# Shaping a nanobody against a bacterial MmcQ/YjbR protein

A phenylalanine on a helix is the only aromatic residue in this site on the target, a bacterial DNA-binding protein of the MmcQ/YjbR family.

Target sequence: MDLERARRFALSLPEAAEAPHFNYTSFRVAGKIFATAPPEGTHLHVFVDEEQREAALAIEPGFLEKLHWGKQVLGLRVTLAKAKPKFVESLLRQAWARKAPKRLL

Starting nanobody: QVQLVESGGGLVQAGGSLRLSCAASGSIEDALFTGWYRQAPGKQRELVAAIVVSGTIYYADSVKGRFTLSRDNAKNTVYLQMNSLKPEDTAVYYCNVGLLKTYWGQGTQVTVSS

The two are predicted to dock like this:
Amino acid sequence: MDLERARRFALSLPEAAEAPHFNYTSFRVAGKIFATAPPEGTHLHVFVDEEQREAALAIEPGFLEKLHWGKQVLGLRVTLAKAKPKFVESLLRQAWARKAPKRLL
Amino acid sequence: QVQLVESGGGLVQAGGSLRLSCAASGSIEDALFTGWYRQAPGKQRELVAAIVVSGTIYYADSVKGRFTLSRDNAKNTVYLQMNSLKPEDTAVYYCNVGLLKTYWGQGTQVTVSS
């Protein structure tokens, strides 16, 4: 899949918005980031919880890796060219749900 | 809130078979993953098998060719057919469903004797 498909899906989620985050694109709900994209357009960063991350890594290691921030793991790094679209779209929905206000759930 | 109820565990001789069932209180058709983990005493919990939203069925290498995962969406139920069971398969088996949240069953004991 490519970044444009991921972007369209992220923005299709209730009250999702796109905004700059330093040199990255960010996807937000209620001002909170649930995903980012580096400027090269080759990867997507999806901020799912630890249980979701570990399951996804076991199932689809071919296009997923841990997203590191120093010593912490913040989510998943997606290689878009290899990614299965429905899988990534489900990860985006899970990440969005973690940040969304209860009224949207 | 989705509730998951496992059944079908028990004691079986090596080489035998068991069929685990997990009934969900709501639809599981759109789950990112639906499947089974297991945890043996003193070991970390491991993913055994999962149906993913992409249509792929994942199996751990230790169970490939012996275990078969299936799902009945009309009954909101996932099944694990376990054949050619080995003592190493002894564990508590947990149903796991990844919707917007991750849901877990209470677990069902599988014991494989020599």
């Amino acid at each position: 899949m490519d970044l444009e498909r991921a972007r369209r899906f992220a923005l299709s989620l209730p009250e999702a918005a796109e905004a700059p985050h330093f040199n990255y694109t960010s996807f937000r709900v209620a001002g909170k980031i649930f995903a980012t994209a580096p400027p090269e357009g080759t990867h997507l960063h999806v901020f799912v919880d630890e249980e979701q991350r570990e399951a996804a890594l076991a199932i689809e290691p071919g296009f997923l890796e841990k997203l590191h921030w120093g010593k912490q793991v913040l989510g998943l790094r997606v290689t878009l060219a290899k990614a299965k679209p429905k899988f990534v779209e489900s990860l985006l929905r899970q990440a969005w749900a973690r940040k969304a206000p209860k009224r949207l759930l | 809130q989705v509730q998951l109820v496992e059944s079908g565990g028990g004691l079986v001789q090596a080489g035998g078979s068991l069929r685990l069932s997990c009934a969900a209180s709501g639809s599981i058709e759109d789950a990112l993953f639906t499947g089974w983990y297991r945890q043996a005493p003193g070991k970390q919990r491991e993913l055994v098998a999962a149906i993913v939203v992409s249509g792929t069925i994942y199996y751990a290498d230790s169970v490939k060719g012996r275990f078969t995962l299936s799902r009945d969406n009309a009954k909101n139920t996932v099944y694990l057919q376990m054949n050619s069971l080995k003592p190493e398969d002894t564990a508590v088996y947990y149903c796991n469903v990844g919707l917007l949240k991750t849901y877990w069953g209470q677990g069902t004991q599988v014991t494989v004797s020599s």

Numbering is sequential along each chain and follows no antibody scheme. The target's phenylalanine, Phe87, forms a hydrophobic patch with Ala55 and Ile59, bordered by polar residues such as Glu60, Lys84, Ser90 and Gln94. The nanobody meets this surface with its three binding loops, CDR1 to CDR3, and part of its framework. Every structure and outcome here is computed, not measured.

## 1. S54I

Computed binding goes down sharply with S54I. The binder's Ser54, in CDR2, only grazes the target's Glu60 and Lys84, and the isoleucine mutant cannot be placed reliably on the target. A branched hydrocarbon is probably too bulky for this charged edge.

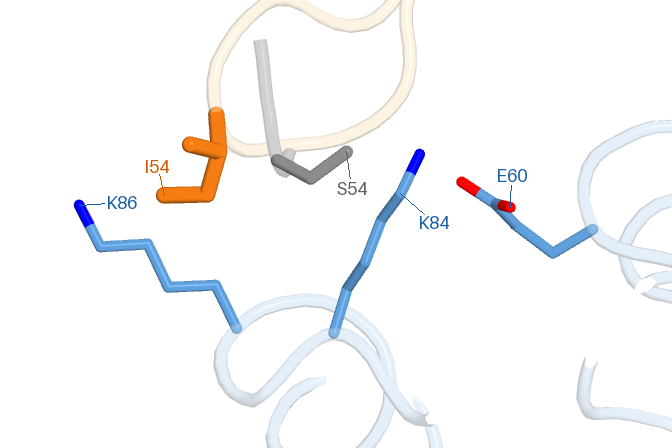
S54I laid onto the earlier design's pose, with the old side chain gray, the new one orange, and target residues Glu60, Lys84 and Lys86 blue. These views use one predicted model apiece and draw its polar contacts as dashes; the text goes by what most predictions agree on, which may be fewer bonds.

## 2. L99A

L99A leaves predicted binding about the same. This CDR3 residue hydrogen bonds to the target's Gln94 through its backbone, which alanine does too. The leucine side chain seems to add little, but it stays in the running best.

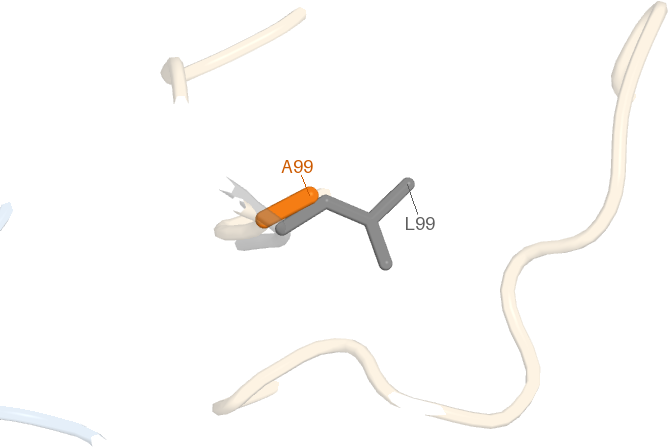
L99A, with no target residue close enough to be drawn.

## 3. V52W

With V52W, predicted binding is much weaker. Val52 in CDR2 rests against the target's Ile59 and Phe87, whereas tryptophan yields no dependable model of the complex. Its double ring probably needs more room than this spot offers.

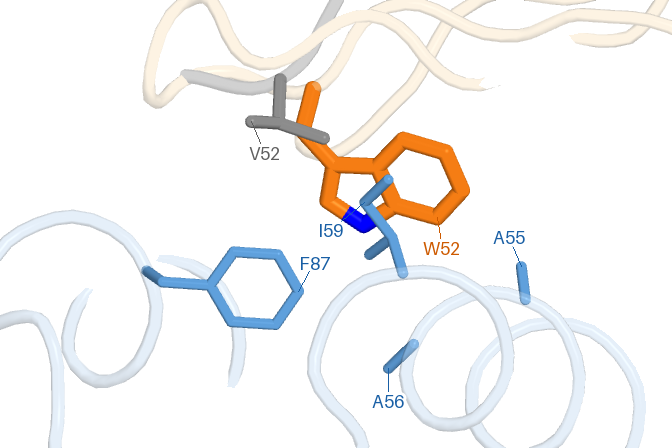
V52W with target residues Ala55, Ala56, Ile59 and Phe87.

## 4. Y58V

The Y58V mutant has weaker predicted binding. The binder's Tyr58, in CDR2, lies against the target's Ile59, and with valine the nanobody's placement becomes uncertain. Valine is hydrophobic, but may be too short to cover the same surface.

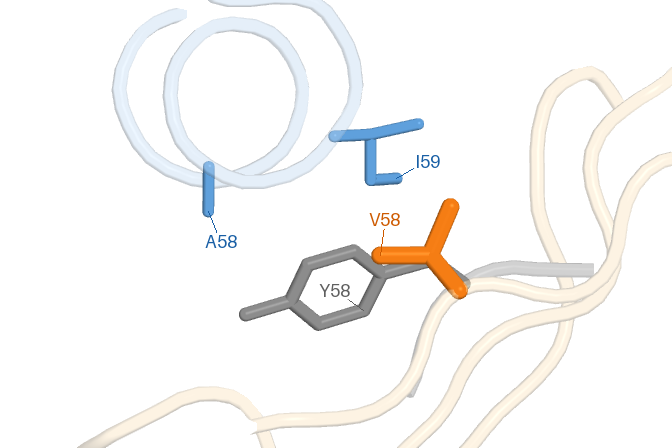
Y58V beside target residues Ala58 and Ile59.

## 5. L32I

Computed binding holds steady with L32I, which is not kept. Leu32 in CDR1 touches the target's Phe87, Ser90 and Gln94, and isoleucine lets go of Phe87. Other shifts may cancel out: for example, framework Arg45 gains a salt bridge to target Glu51, while binder Leu99 loses its backbone hydrogen bond to Gln94.

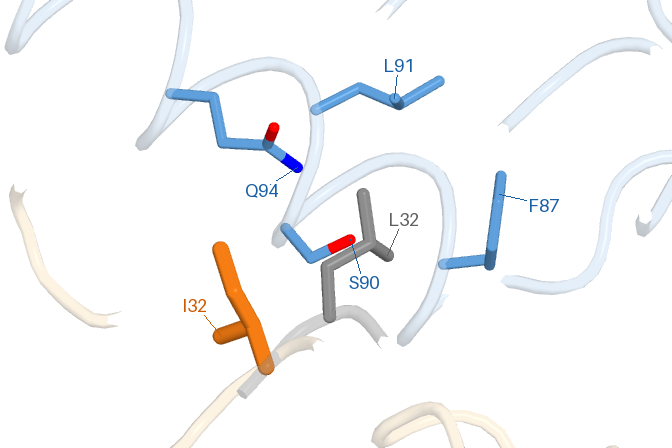
L32I among target residues Phe87, Ser90, Leu91 and Gln94.

## 6. Y58D

Y58D sends computed binding far down. The CDR2 tyrosine that covers the target's Ile59 gives way to a short, charged side chain, and no reliable complex emerges. Like valine, aspartate lacks reach, and burying its charge against a hydrocarbon probably adds a further cost.

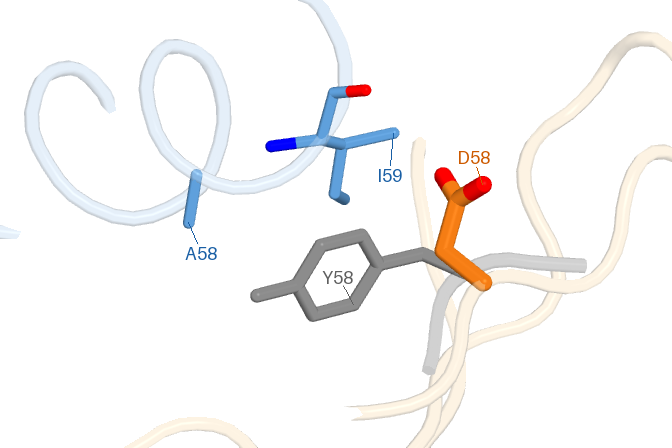
Y58D beside target residues Ala58 and Ile59.

## 7. V53D

Predicted binding is far weaker after V53D. Val53 in CDR2 leans on the target's Lys86, and although aspartate could in principle pair with lysine, the mutant has no convincing bound arrangement. The useful contact may be with the lysine's hydrocarbon stem, which suits valine better.

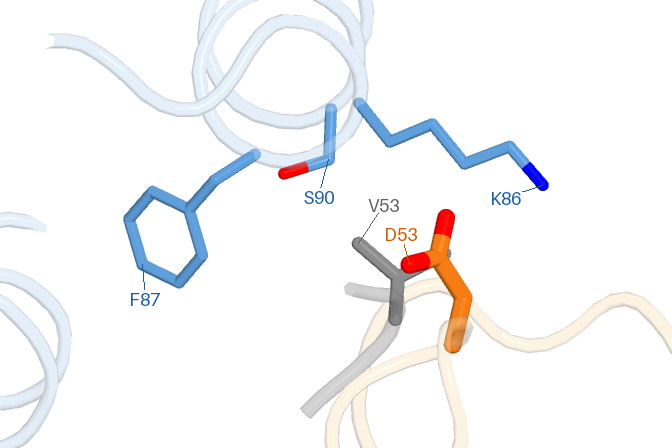
V53D with target residues Lys86, Phe87 and Ser90.

## 8. L32T

Computed binding goes up with L32T, and this mutant becomes the running best. In CDR1, threonine keeps leucine's contacts with the target's Phe87, Ser90 and Gln94, and adds hydrogen bonds to Ser90 and Gln94. Since isoleucine, similarly branched, makes no difference, the hydroxyl is the likely cause. In CDR2, Thr56 gains a hydrogen bond to target Glu60, and Val53 shifts from target Lys86 to Phe87.

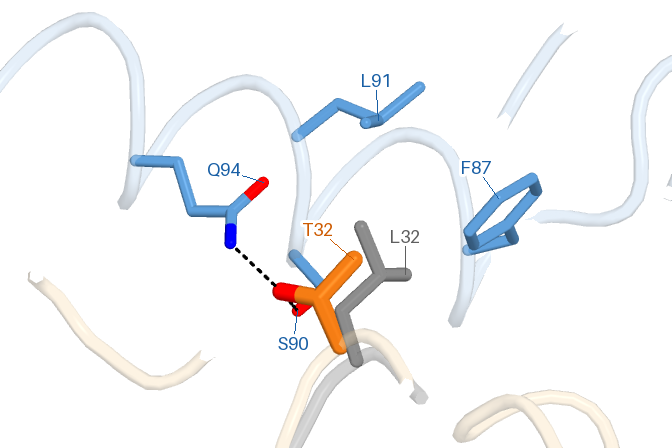
L32T among target residues Phe87, Ser90, Leu91 and Gln94.

## 9. F33I

F33I makes predicted binding much stronger and is carried forward with L32T. Before the mutation, Phe33 in CDR1 packs only against the target's Ala55, while isoleucine reaches Ala55, Ala56, Ile59 and Phe87. The binder's Thr32 and Ala50 also gain contacts with target Leu91 and Ile59, respectively. The compact side chain seems to nest into the hydrophobic patch better than a flat ring.

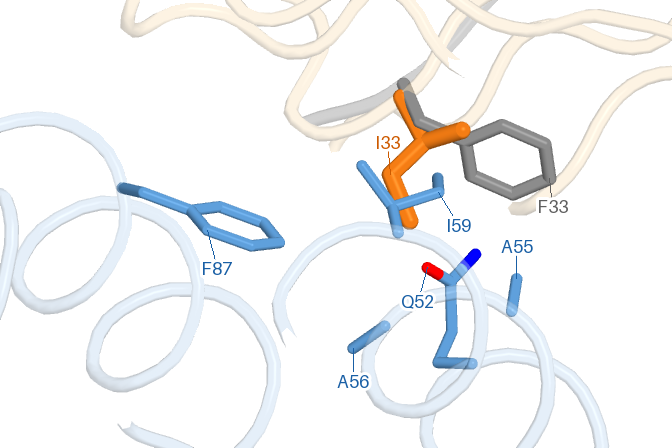
F33I with target residues Gln52, Ala55, Ala56, Ile59 and Phe87.

## 10. G98L

With G98L, computed binding goes down steeply. Gly98 in CDR3 makes a backbone hydrogen bond to the target's Gln94, which leucine trades for packing against target Gln52 and Gln94. The binder's Ile33 loses touch with Phe87, and the new contacts of Thr32 and Ala50 vanish too. The added bulk may prop the surfaces apart.

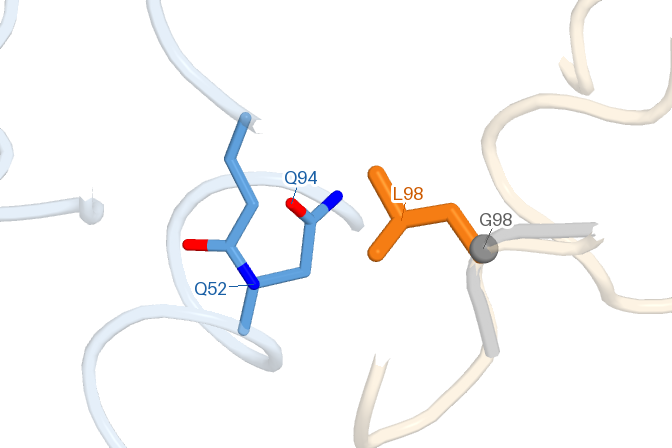
G98L with target residues Gln52 and Gln94.

## 11. L100G

Predicted binding is much weaker for L100G. Leu100 in CDR3 sits against the target's Arg93 and Ala97, whereas glycine merely brushes Ala97. The neighbouring Leu99 also loses its backbone hydrogen bond to target Gln94, suggesting that a side chain here both covers the helix and steadies the loop.

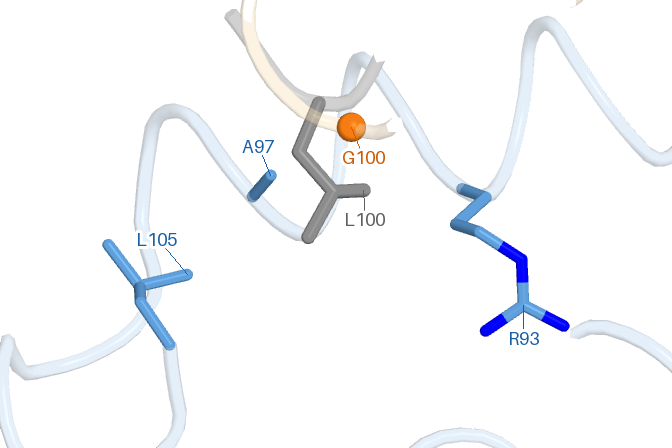
L100G near target residues Arg93, Ala97 and Leu105.

## 12. V52S

V52S gives stronger predicted binding and joins L32T and F33I in the running best. Serine keeps valine's contact with the target's Phe87 but gives up Ile59. The binder's Leu47 and Ala50 also leave Ile59, and Thr32 leaves target Leu91. In return, binder Ser54 gains a hydrogen bond to the Phe87 backbone, so a smaller residue may let CDR2 settle more favorably.

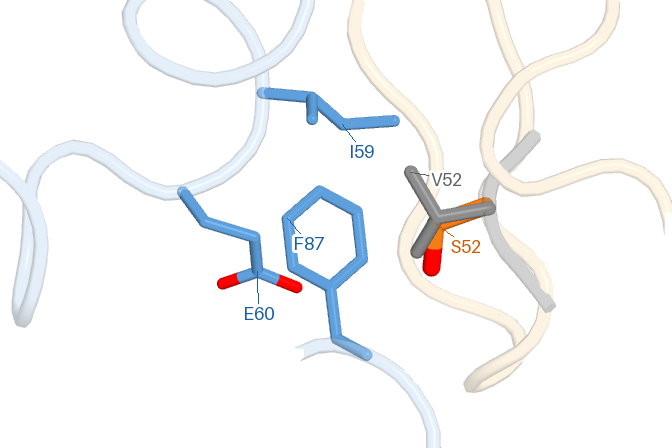
V52S with target residues Ile59, Glu60 and Phe87.

## 13. S54W

Computed binding goes down a long way with S54W. Ser54 in CDR2 now touches the target's Lys84 and hydrogen bonds to the Phe87 backbone. Tryptophan instead lies against Lys86 and Phe87, which lose their contacts with binder Val53 and Ser52, respectively. As with isoleucine, the position appears intolerant of bulk.

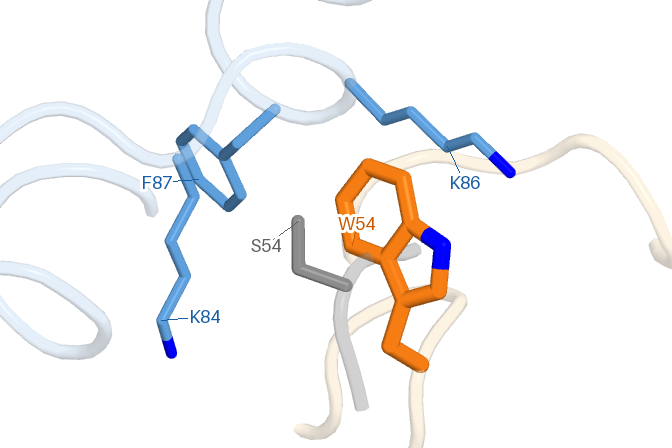
S54W with target residues Lys84, Lys86 and Phe87.

## 14. L100I

Predicted binding is essentially unchanged by L100I, so leucine stays. Both side chains cover the target's Arg93 and Ala97, although isoleucine lacks leucine's backbone hydrogen bond to target Gln52. Taken with the glycine result, this suggests that aliphatic bulk matters most at this CDR3 position.

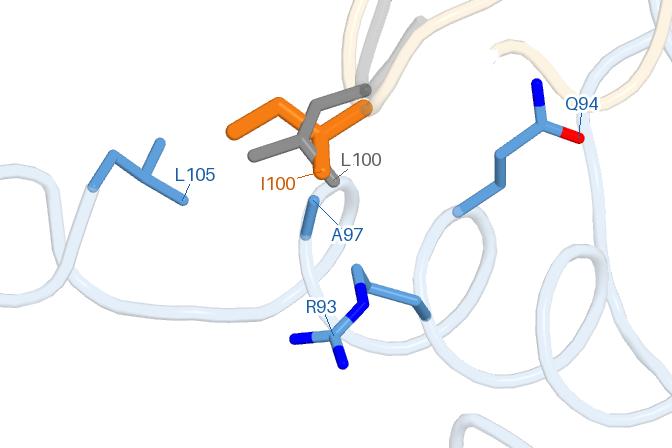
L100I near target residues Arg93, Gln94, Ala97 and Leu105.

## 15. I33P

The I33P mutant shows far weaker predicted binding. Ile33 in CDR1 spans the target's Ala55, Ala56, Ile59 and Phe87, but with proline there is no trustworthy complex to inspect. Proline restricts the backbone and lacks an amide hydrogen, so it may distort the loop as well as fill the patch poorly.

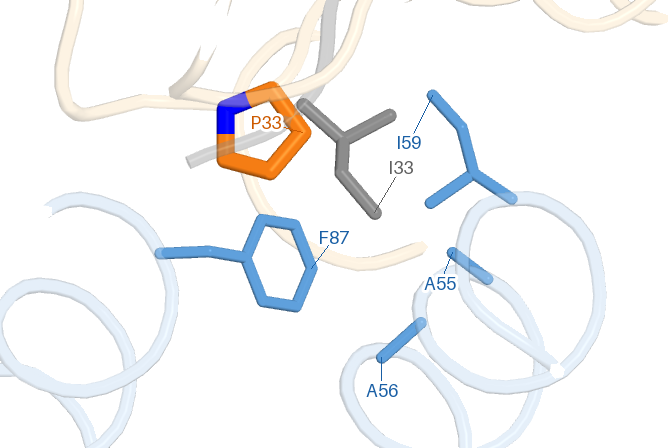
I33P laid onto the earlier design's pose, with target residues Ala55, Ala56, Ile59 and Phe87.

## 16. S52A

S52A leaves computed binding about level, and serine is retained. Alanine keeps this CDR2 position's contact with the target's Phe87 and adds Ile59, while binder Ser54 moves its hydrogen bond from the Phe87 backbone to target Glu60. Serine's advantage over valine therefore probably comes from its size more than its hydroxyl.

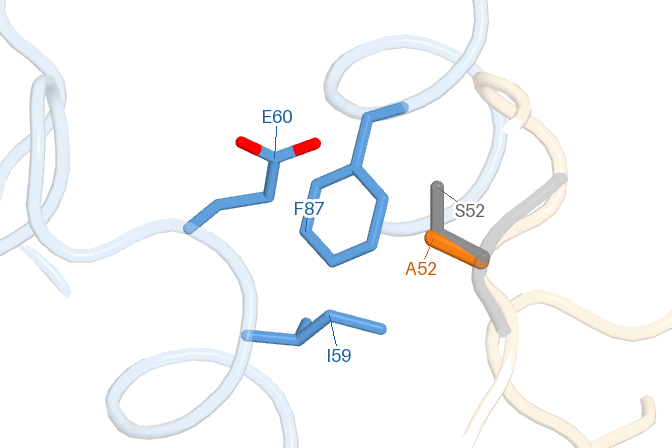
S52A with target residues Ile59, Glu60 and Phe87.

## 17. T102K

After T102K, predicted binding is weaker. Thr102 in CDR3 scarcely reaches the target's Glu51 and Gln52, and lysine packs against both without forming a salt bridge. These contacts do not explain the decline.

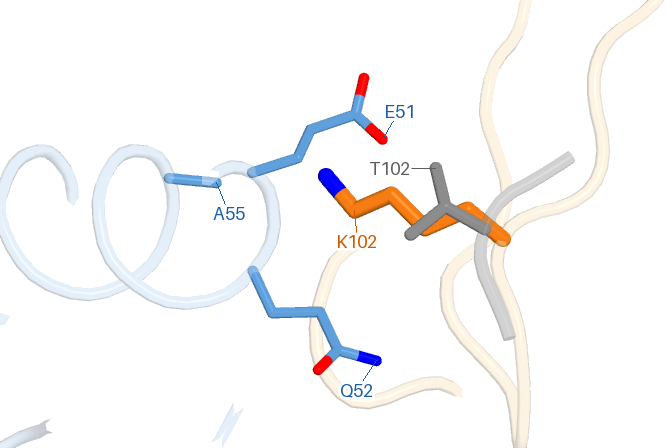
T102K near target residues Glu51, Gln52 and Ala55.

## 18. S52G

S52G drives computed binding sharply down. Ser52 in CDR2 rests on the target's Phe87, whereas glycine only skims Ile59. The binder's Leu47 and Ala50 gain contacts, but Thr32 loses its hold on target Gln94, and Ile33 leaves target Ala56. A minimal side chain may be needed to brace the loop against Phe87.

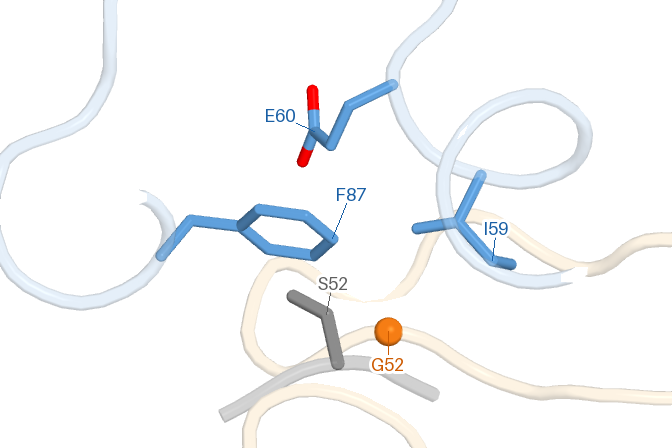
S52G with target residues Ile59, Glu60 and Phe87.

## What this target wants from a binder

The best design combines L32T+F33I+V52S, and its predicted binding is much stronger than that of the starting nanobody.

Final sequence: QVQLVESGGGLVQAGGSLRLSCAASGSIEDATITGWYRQAPGKQRELVAAISVSGTIYYADSVKGRFTLSRDNAKNTVYLQMNSLKPEDTAVYYCNVGLLKTYWGQGTQVTVSS

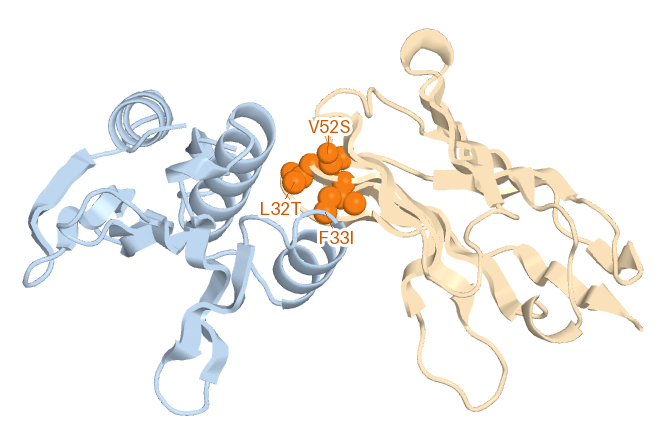
The final complex, with the target pale blue, the binder pale orange, and the side chains changed by L32T+F33I+V52S as orange spheres.

The predictions favor a CDR1 that matches both kinds of chemistry around the target's Phe87. Binder position 33 does best with isoleucine, which fills the hydrophobic patch, and position 32 with threonine, which hydrogen bonds to target Ser90 and Gln94.

In CDR2, they favor serine or alanine at 52, valine at 53, a small polar serine at 54, and a tyrosine at 58 to cover target Ala58 and Ile59. In CDR3, they favor glycine at 98 and leucine or isoleucine at 100, while 99 appears to work through its backbone. The modelled interface also has hydrogen bonds from binder Thr56 to target Glu60 and Lys84, and from framework Trp104 to target Glu51, though no mutant tests them.

The changes to avoid, as far as predicted binding goes, are added bulk at binder positions 52, 54 and 98, glycine at 52 or 100, aspartate at 53 or 58, valine at 58, proline at 33 and lysine at 102.